# Side-chain swaps in a nanobody against Thermus Cas2

The target is the CRISPR-associated endoribonuclease Cas2 from Thermus.

Target sequence: MAKRLYAVAYDIPDDTRRIKLANLLKSYGERVQLSVFECYLDEKLLEDLRARARRLLDLGQDALRIYPVAGRVEVLGVGPLPSPRELAVV

Starting nanobody, numbered sequentially along the chain: QVQLQESGGGLVQPGGSLRLSCAASGDISSIFAVGWYRQSPGKQRELVATILSDGDTYHVYSVKGRFTISRENAKNAWYLQMNSLKPEDTGVYYCHAMDNDVAESWGQGTQVTVSS

Co-folded model of the target and the binder:
Amino acid sequence: MAKRLYAVAYDIPDDTRRIKLANLLKSYGERVQLSVFECYLDEKLLEDLRARARRLLDLGQDALRIYPVAGRVEVLGVGPLPSPRELAVV
Amino acid sequence: QVQLQESGGGLVQPGGSLRLSCAASGDISSIFAVGWYRQSPGKQRELVATILSDGDTYHVYSVKGRFTISRENAKNAWYLQMNSLKPEDTGVYYCHAMDNDVAESWGQGTQVTVSS
């Protein structure tokens, strides 16, 4: 299963839920803008992220969007360049 | 509850290497992710690398190819191998763990200084 780059964007009005979702996303990728993360995920990691996010969100008030990125990310201005996830050597 | 203790920081010349260690105690089975963060003087704490419990790693672009996060399964320890160090890598390095309930734990930090 190949890893793909995803952009994960959210709009969460509640401060506690927003902080927890951002903290969760730090484990999968890098914050590239205030409410946008870039994550390299295969299908298993994407399913894991969805399941954990679902436990945090209030689906009546919160929005989370997960966009697969098909090409290179263009960066104008400041911000990090994408960096893929790798399998660790133990 | 998880408690984290960093070690391995120090003073090193540019181009040198250091290996940071993070030892965990407490309820380690609940950890799904460990990361290294760094804080340079006058700046916010920033991500350096993460490793998930399944072994997948992420390194930010600025350290990719120079730094390697890893885990020693038998010792409940995580490492950051830092090679080709540059003055801009100077800062306090923190170990960070996240459990299945999205609760964070942080170590106290270890100073890394890269100076010519």

All structures and outcomes here are computed, and none has been confirmed by experiment.

## T57I

The T57I mutant is dropped, as it is predicted to bind worse than the starting design. In CDR2, T57 pairs backbone to backbone with target E86, makes another hydrogen bond to that backbone and rests against target A88. Isoleucine lacks threonine's hydroxyl, which may explain the loss, but the mutant cannot be placed reliably enough to check.

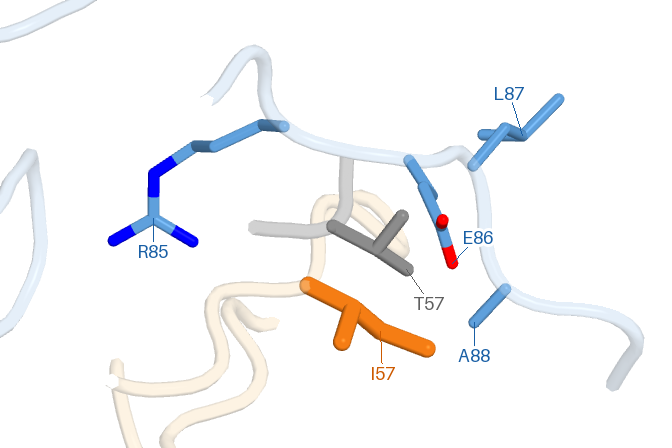
T57I near target E86 and A88, with the old side chain gray, the new one orange and target residues blue. Here and below, any dashes link polar atoms that lie close in one sampled model; the description keeps to bonds found in a majority of the models.

## F32Y and T57I

Once F32Y and T57I are made together, the binder is expected to grip far more loosely than the starting design. F32, in CDR1, nestles among target L24, S27, Y28 and R52, and the mutant's binding mode is uncertain. The drop exceeds that of T57I alone, suggesting that this partly nonpolar patch takes an added hydroxyl poorly.

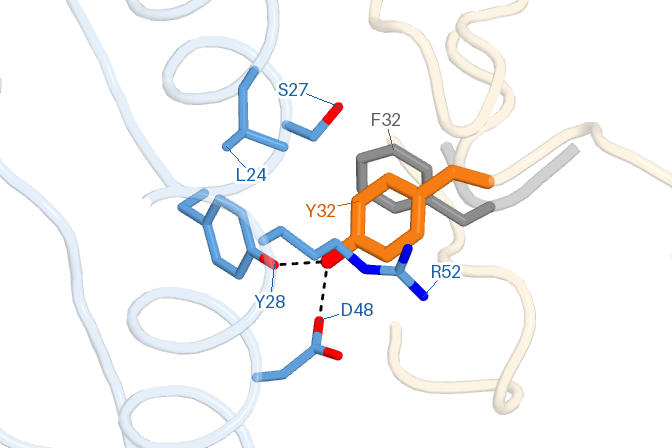
F32Y among target L24, S27, Y28 and R52.

## F32M and L52Y

With F32M and L52Y installed, the nanobody is predicted to be a far inferior binder, so the starting design stays. Methionine removes the ring at position 32, while tyrosine enlarges a CDR2 side chain that lies against target S27, Y28 and R85. No dependable complex emerges, and neither swap can be blamed individually.

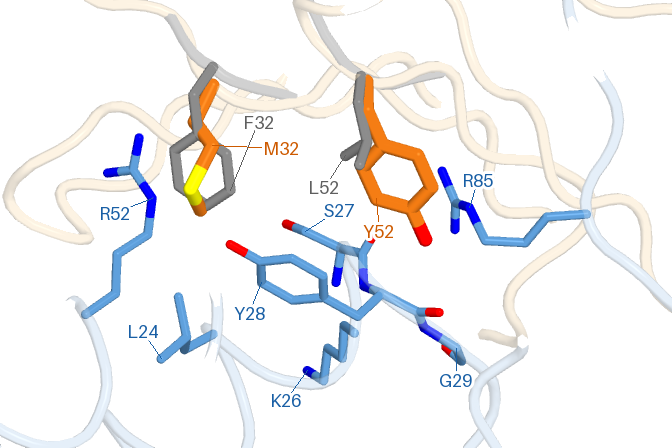
F32M and L52Y laid onto the earlier design's pose, near target L24, S27, Y28, R52 and R85.

## M98N

The M98N mutant is a keeper: it is predicted to bind better and becomes the best design so far. In CDR3, methionine only leans on target N23, whereas asparagine hydrogen-bonds to the N23 backbone and to target S27. A short amide seems to suit this polar part of the helix.

The binder also shifts, which may contribute. Its Y37 gains a hydrogen bond to the target K26 backbone, and its Y58 meets target Y40. Binder T50, L52 and G55 lose their contacts with target R85, S27 and A88, respectively.

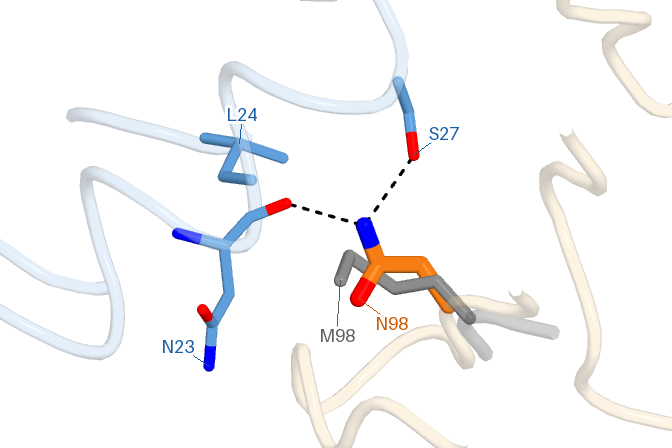
M98N beside target N23, L24 and S27.

## Y58M

Once Y58M is made, the modelled grip is about as tight as that of the best design so far, and Y58 stays. This CDR2 position trades contact with target Y40 for G29 and R85, while binder L47 leaves target E30. The old and new packing may roughly balance.

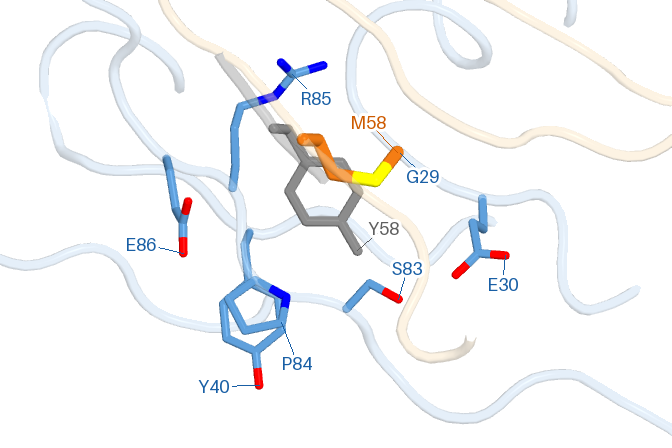
Y58M with target G29, E30, Y40 and R85.

## N98D

With N98D installed, predicted binding is far poorer, so N98 stays. Aspartate is close to asparagine in shape, but it is charged and cannot donate hydrogen bonds. That probably disrupts the bonding to target S27 and the N23 backbone, though the mutant yields no trustworthy pose to confirm it.

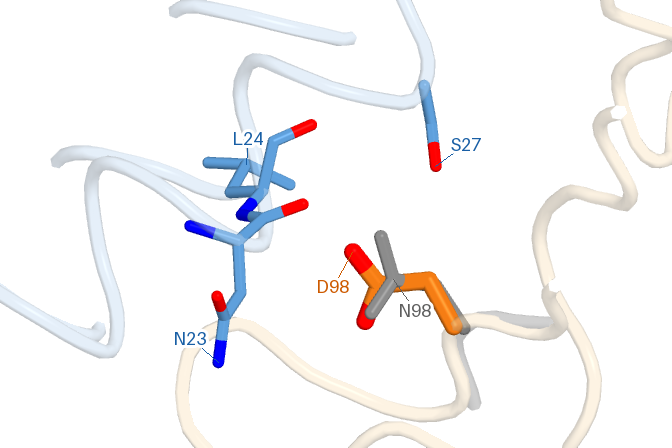
N98D laid onto the earlier design's pose, beside target N23, L24 and S27.

## E104Q

The E104Q mutant is dropped, with far worse predicted binding than the best design so far. E104, in CDR3, forms a salt bridge with target K26 and both touches and hydrogen-bonds to target N23. Glutamine's contacts are uncertain, but it keeps the length and removes the charge, which points to the salt bridge as the important loss.

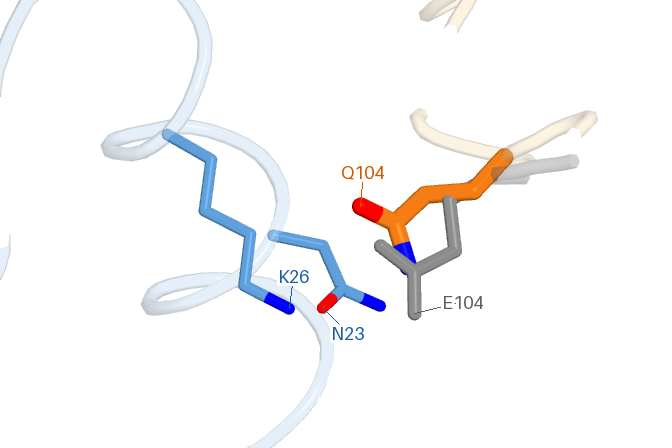
E104Q next to target N23 and K26.

## D101F

Once D101F is made, the binder is expected to hold the target more loosely, so the swap is set aside. D101, in CDR3, hydrogen-bonds to target K20 through its backbone, while F101 only grazes that lysine. The new side chain may act indirectly, by nudging the loop out of position.

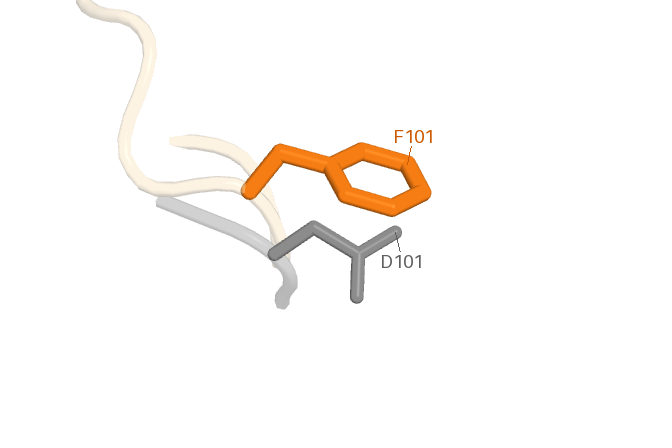
D101F, with no target residue close enough to be drawn.

## D101E

With D101E installed, the nanobody is predicted to be an equivalent binder, and D101 stays. Glutamate preserves both the negative charge and the backbone hydrogen bond to target K20. Its extra length finds no new partner.

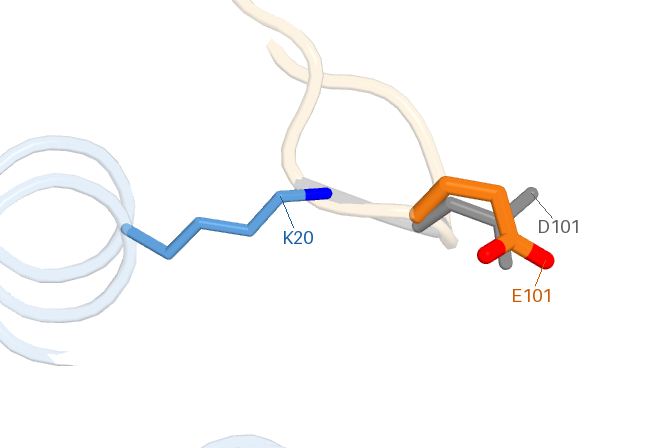
D101E near target K20.

## H96A

The H96A mutant is discarded, as it is computed to bind far worse. H96, in CDR3, only brushes target N23, K26 and S27, and the mutant has no reliable placement. Such light contacts do not explain so large a loss. The ring might help to hold the loop in shape.

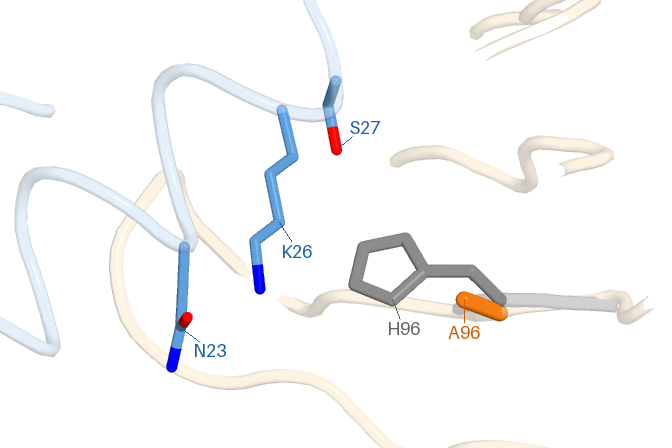
H96A laid onto the earlier design's pose, near target N23, K26 and S27.

## T50D

Once T50D is made, the predicted grip is far looser than that of the best design so far, so T50 stays. This CDR2 threonine sits against target S27, and where aspartate would settle is unclear. One possible cause is the cost of partly burying a charge beside a neutral residue.

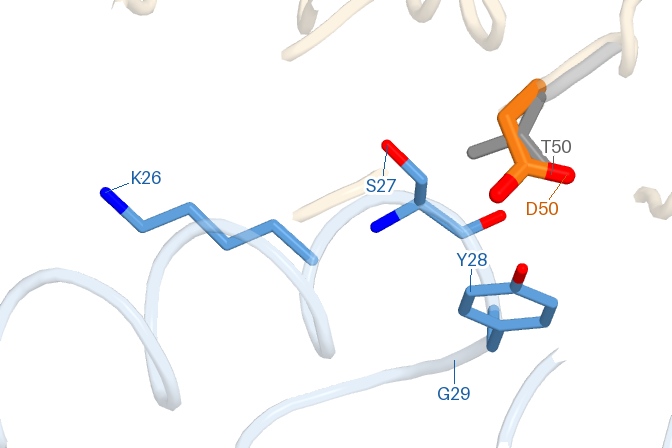
T50D laid onto the earlier design's pose, by target K26, S27, Y28 and G29.

## N100E and A103D

With N100E and A103D installed, the nanobody is predicted to be a superior binder, and both swaps join M98N in the best design so far. In CDR3, the hydrogen bond from N100 to target R52 gives way to salt bridges from E100 to target R52 and R55. A103 hardly reaches target K20, whereas D103 forms a salt bridge with it. Both acids appear to complement this basic helical surface, but their shares of the gain cannot be separated.

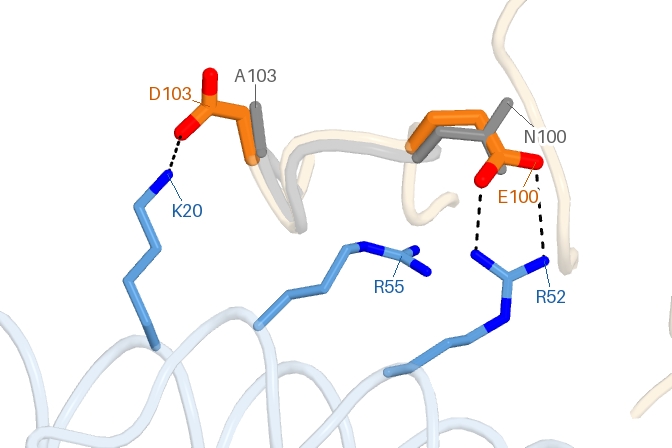
N100E and A103D with target K20, R52 and R55.

## H96Y

The H96Y mutant is dropped for weaker predicted binding. In the best design so far, H96 rests on target K26. Tyrosine keeps that contact and adds a hydrogen bond to the target N23 backbone. However, framework Y37 loses its bond to the target K26 backbone, and framework L47 comes away from target G29. The larger ring seems to cost its neighbours more than it gains.

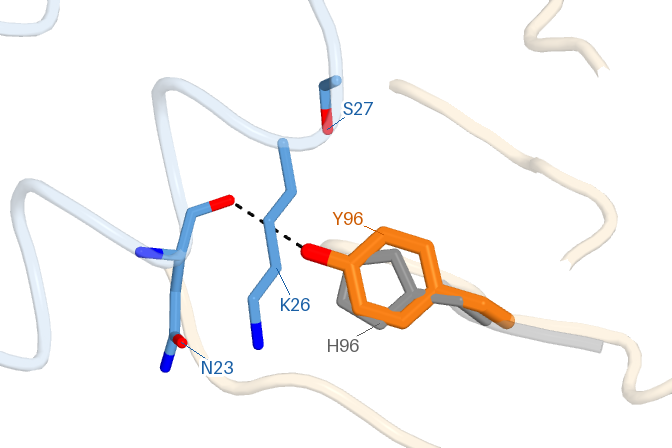
H96Y beside target N23, K26 and S27.

## L52W

Once L52W is made, the binder is expected to grip more tightly, and this mutant becomes the best design so far. Leucine touches target Y28, while tryptophan spans both Y28 and L45. Binder D56 gives up its own contact with target L45. The broad indole plausibly covers these hydrophobic side chains better. The earlier tyrosine here came paired with F32M, so it says little about aromatic rings at this position.

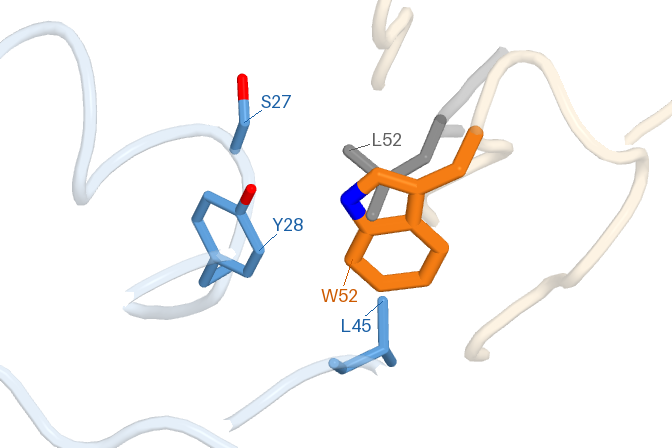
L52W with target S27, Y28 and L45.

## D101Y

With D101Y installed, computed binding is about level with the best design so far, and D101 is retained. The backbone hydrogen bond to target K20 survives. Binder V102 adds another to K20, and binder F32 picks up target S27, with no net benefit. Aromatic rings can thus be tolerated at 101. Outcomes here seem to follow the backbone bond, although phenylalanine was tried on an earlier design.

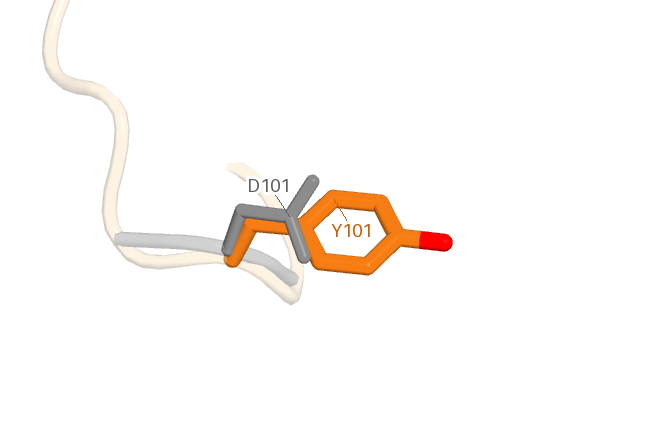
D101Y, with no target residue near enough to be shown.

## F32Y and N98M

The mutant with F32Y and N98M is dropped, as it is predicted to bind far worse. Y32 still touches target R52 and now hydrogen-bonds to target Y28, but loses phenylalanine's packing against L24 and Y28. M98 lies against target L24 and S27 without asparagine's hydrogen bonds. Elsewhere, binder T50 gains a bond to the target S27 backbone, and binder H96 leaves target K26. Earlier mutants cast doubt on both swaps, and this one does not separate them.

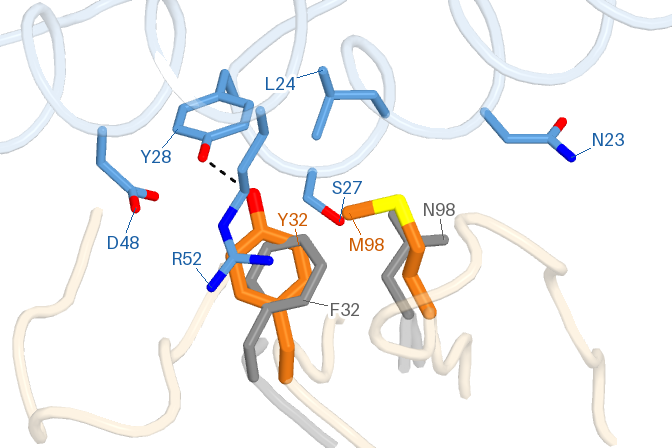
F32Y and N98M among target N23, L24, S27, Y28 and R52.

## The final design

The overall best design carries L52W, M98N, N100E and A103D. It is predicted to bind far better than the start, with a confidently modelled interface.

Final sequence: QVQLQESGGGLVQPGGSLRLSCAASGDISSIFAVGWYRQSPGKQRELVATIWSDGDTYHVYSVKGRFTISRENAKNAWYLQMNSLKPEDTGVYYCHANDEDVDESWGQGTQVTVSS

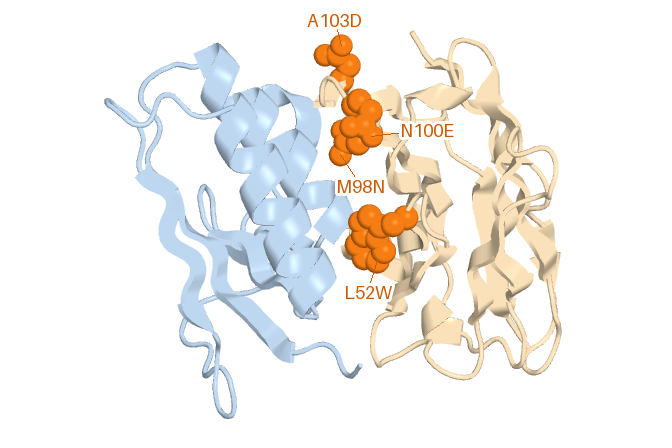
The whole final complex, with the target pale blue, the binder pale orange and the side chains changed by L52W, M98N, N100E and A103D as orange spheres.

## What Cas2 wants from a binder

The predictions favor an acidic CDR3 facing the target's basic helices. Binder E100, D103 and E104 pair with target R52, K20 and K26, respectively, with the clearest single-swap evidence for E104. Position 98 does best with a neutral amide that bonds to target S27 and the N23 backbone. Position 101 accepts different side chains, apparently as long as its backbone still reaches target K20.

They also favor hydrophobic cover: binder F32 on target L24 and Y28, W52 on target Y28 and L45, and V102 on target L24 and L56. Around these, binder D54 and D56 form salt bridges with target K44, D56 also pairs with target K3, and framework Y37 bonds to the target backbone. Binder position 58 takes tyrosine or methionine.

The predictions argue against aspartate at binder positions 50 and 98, removing the charge at 104, isoleucine at 57, and either alanine or tyrosine in place of H96. Replacing F32 also looks unfavorable, though it was only tried alongside other swaps. Added negative charge seems to help where a target lysine or arginine is there to meet it.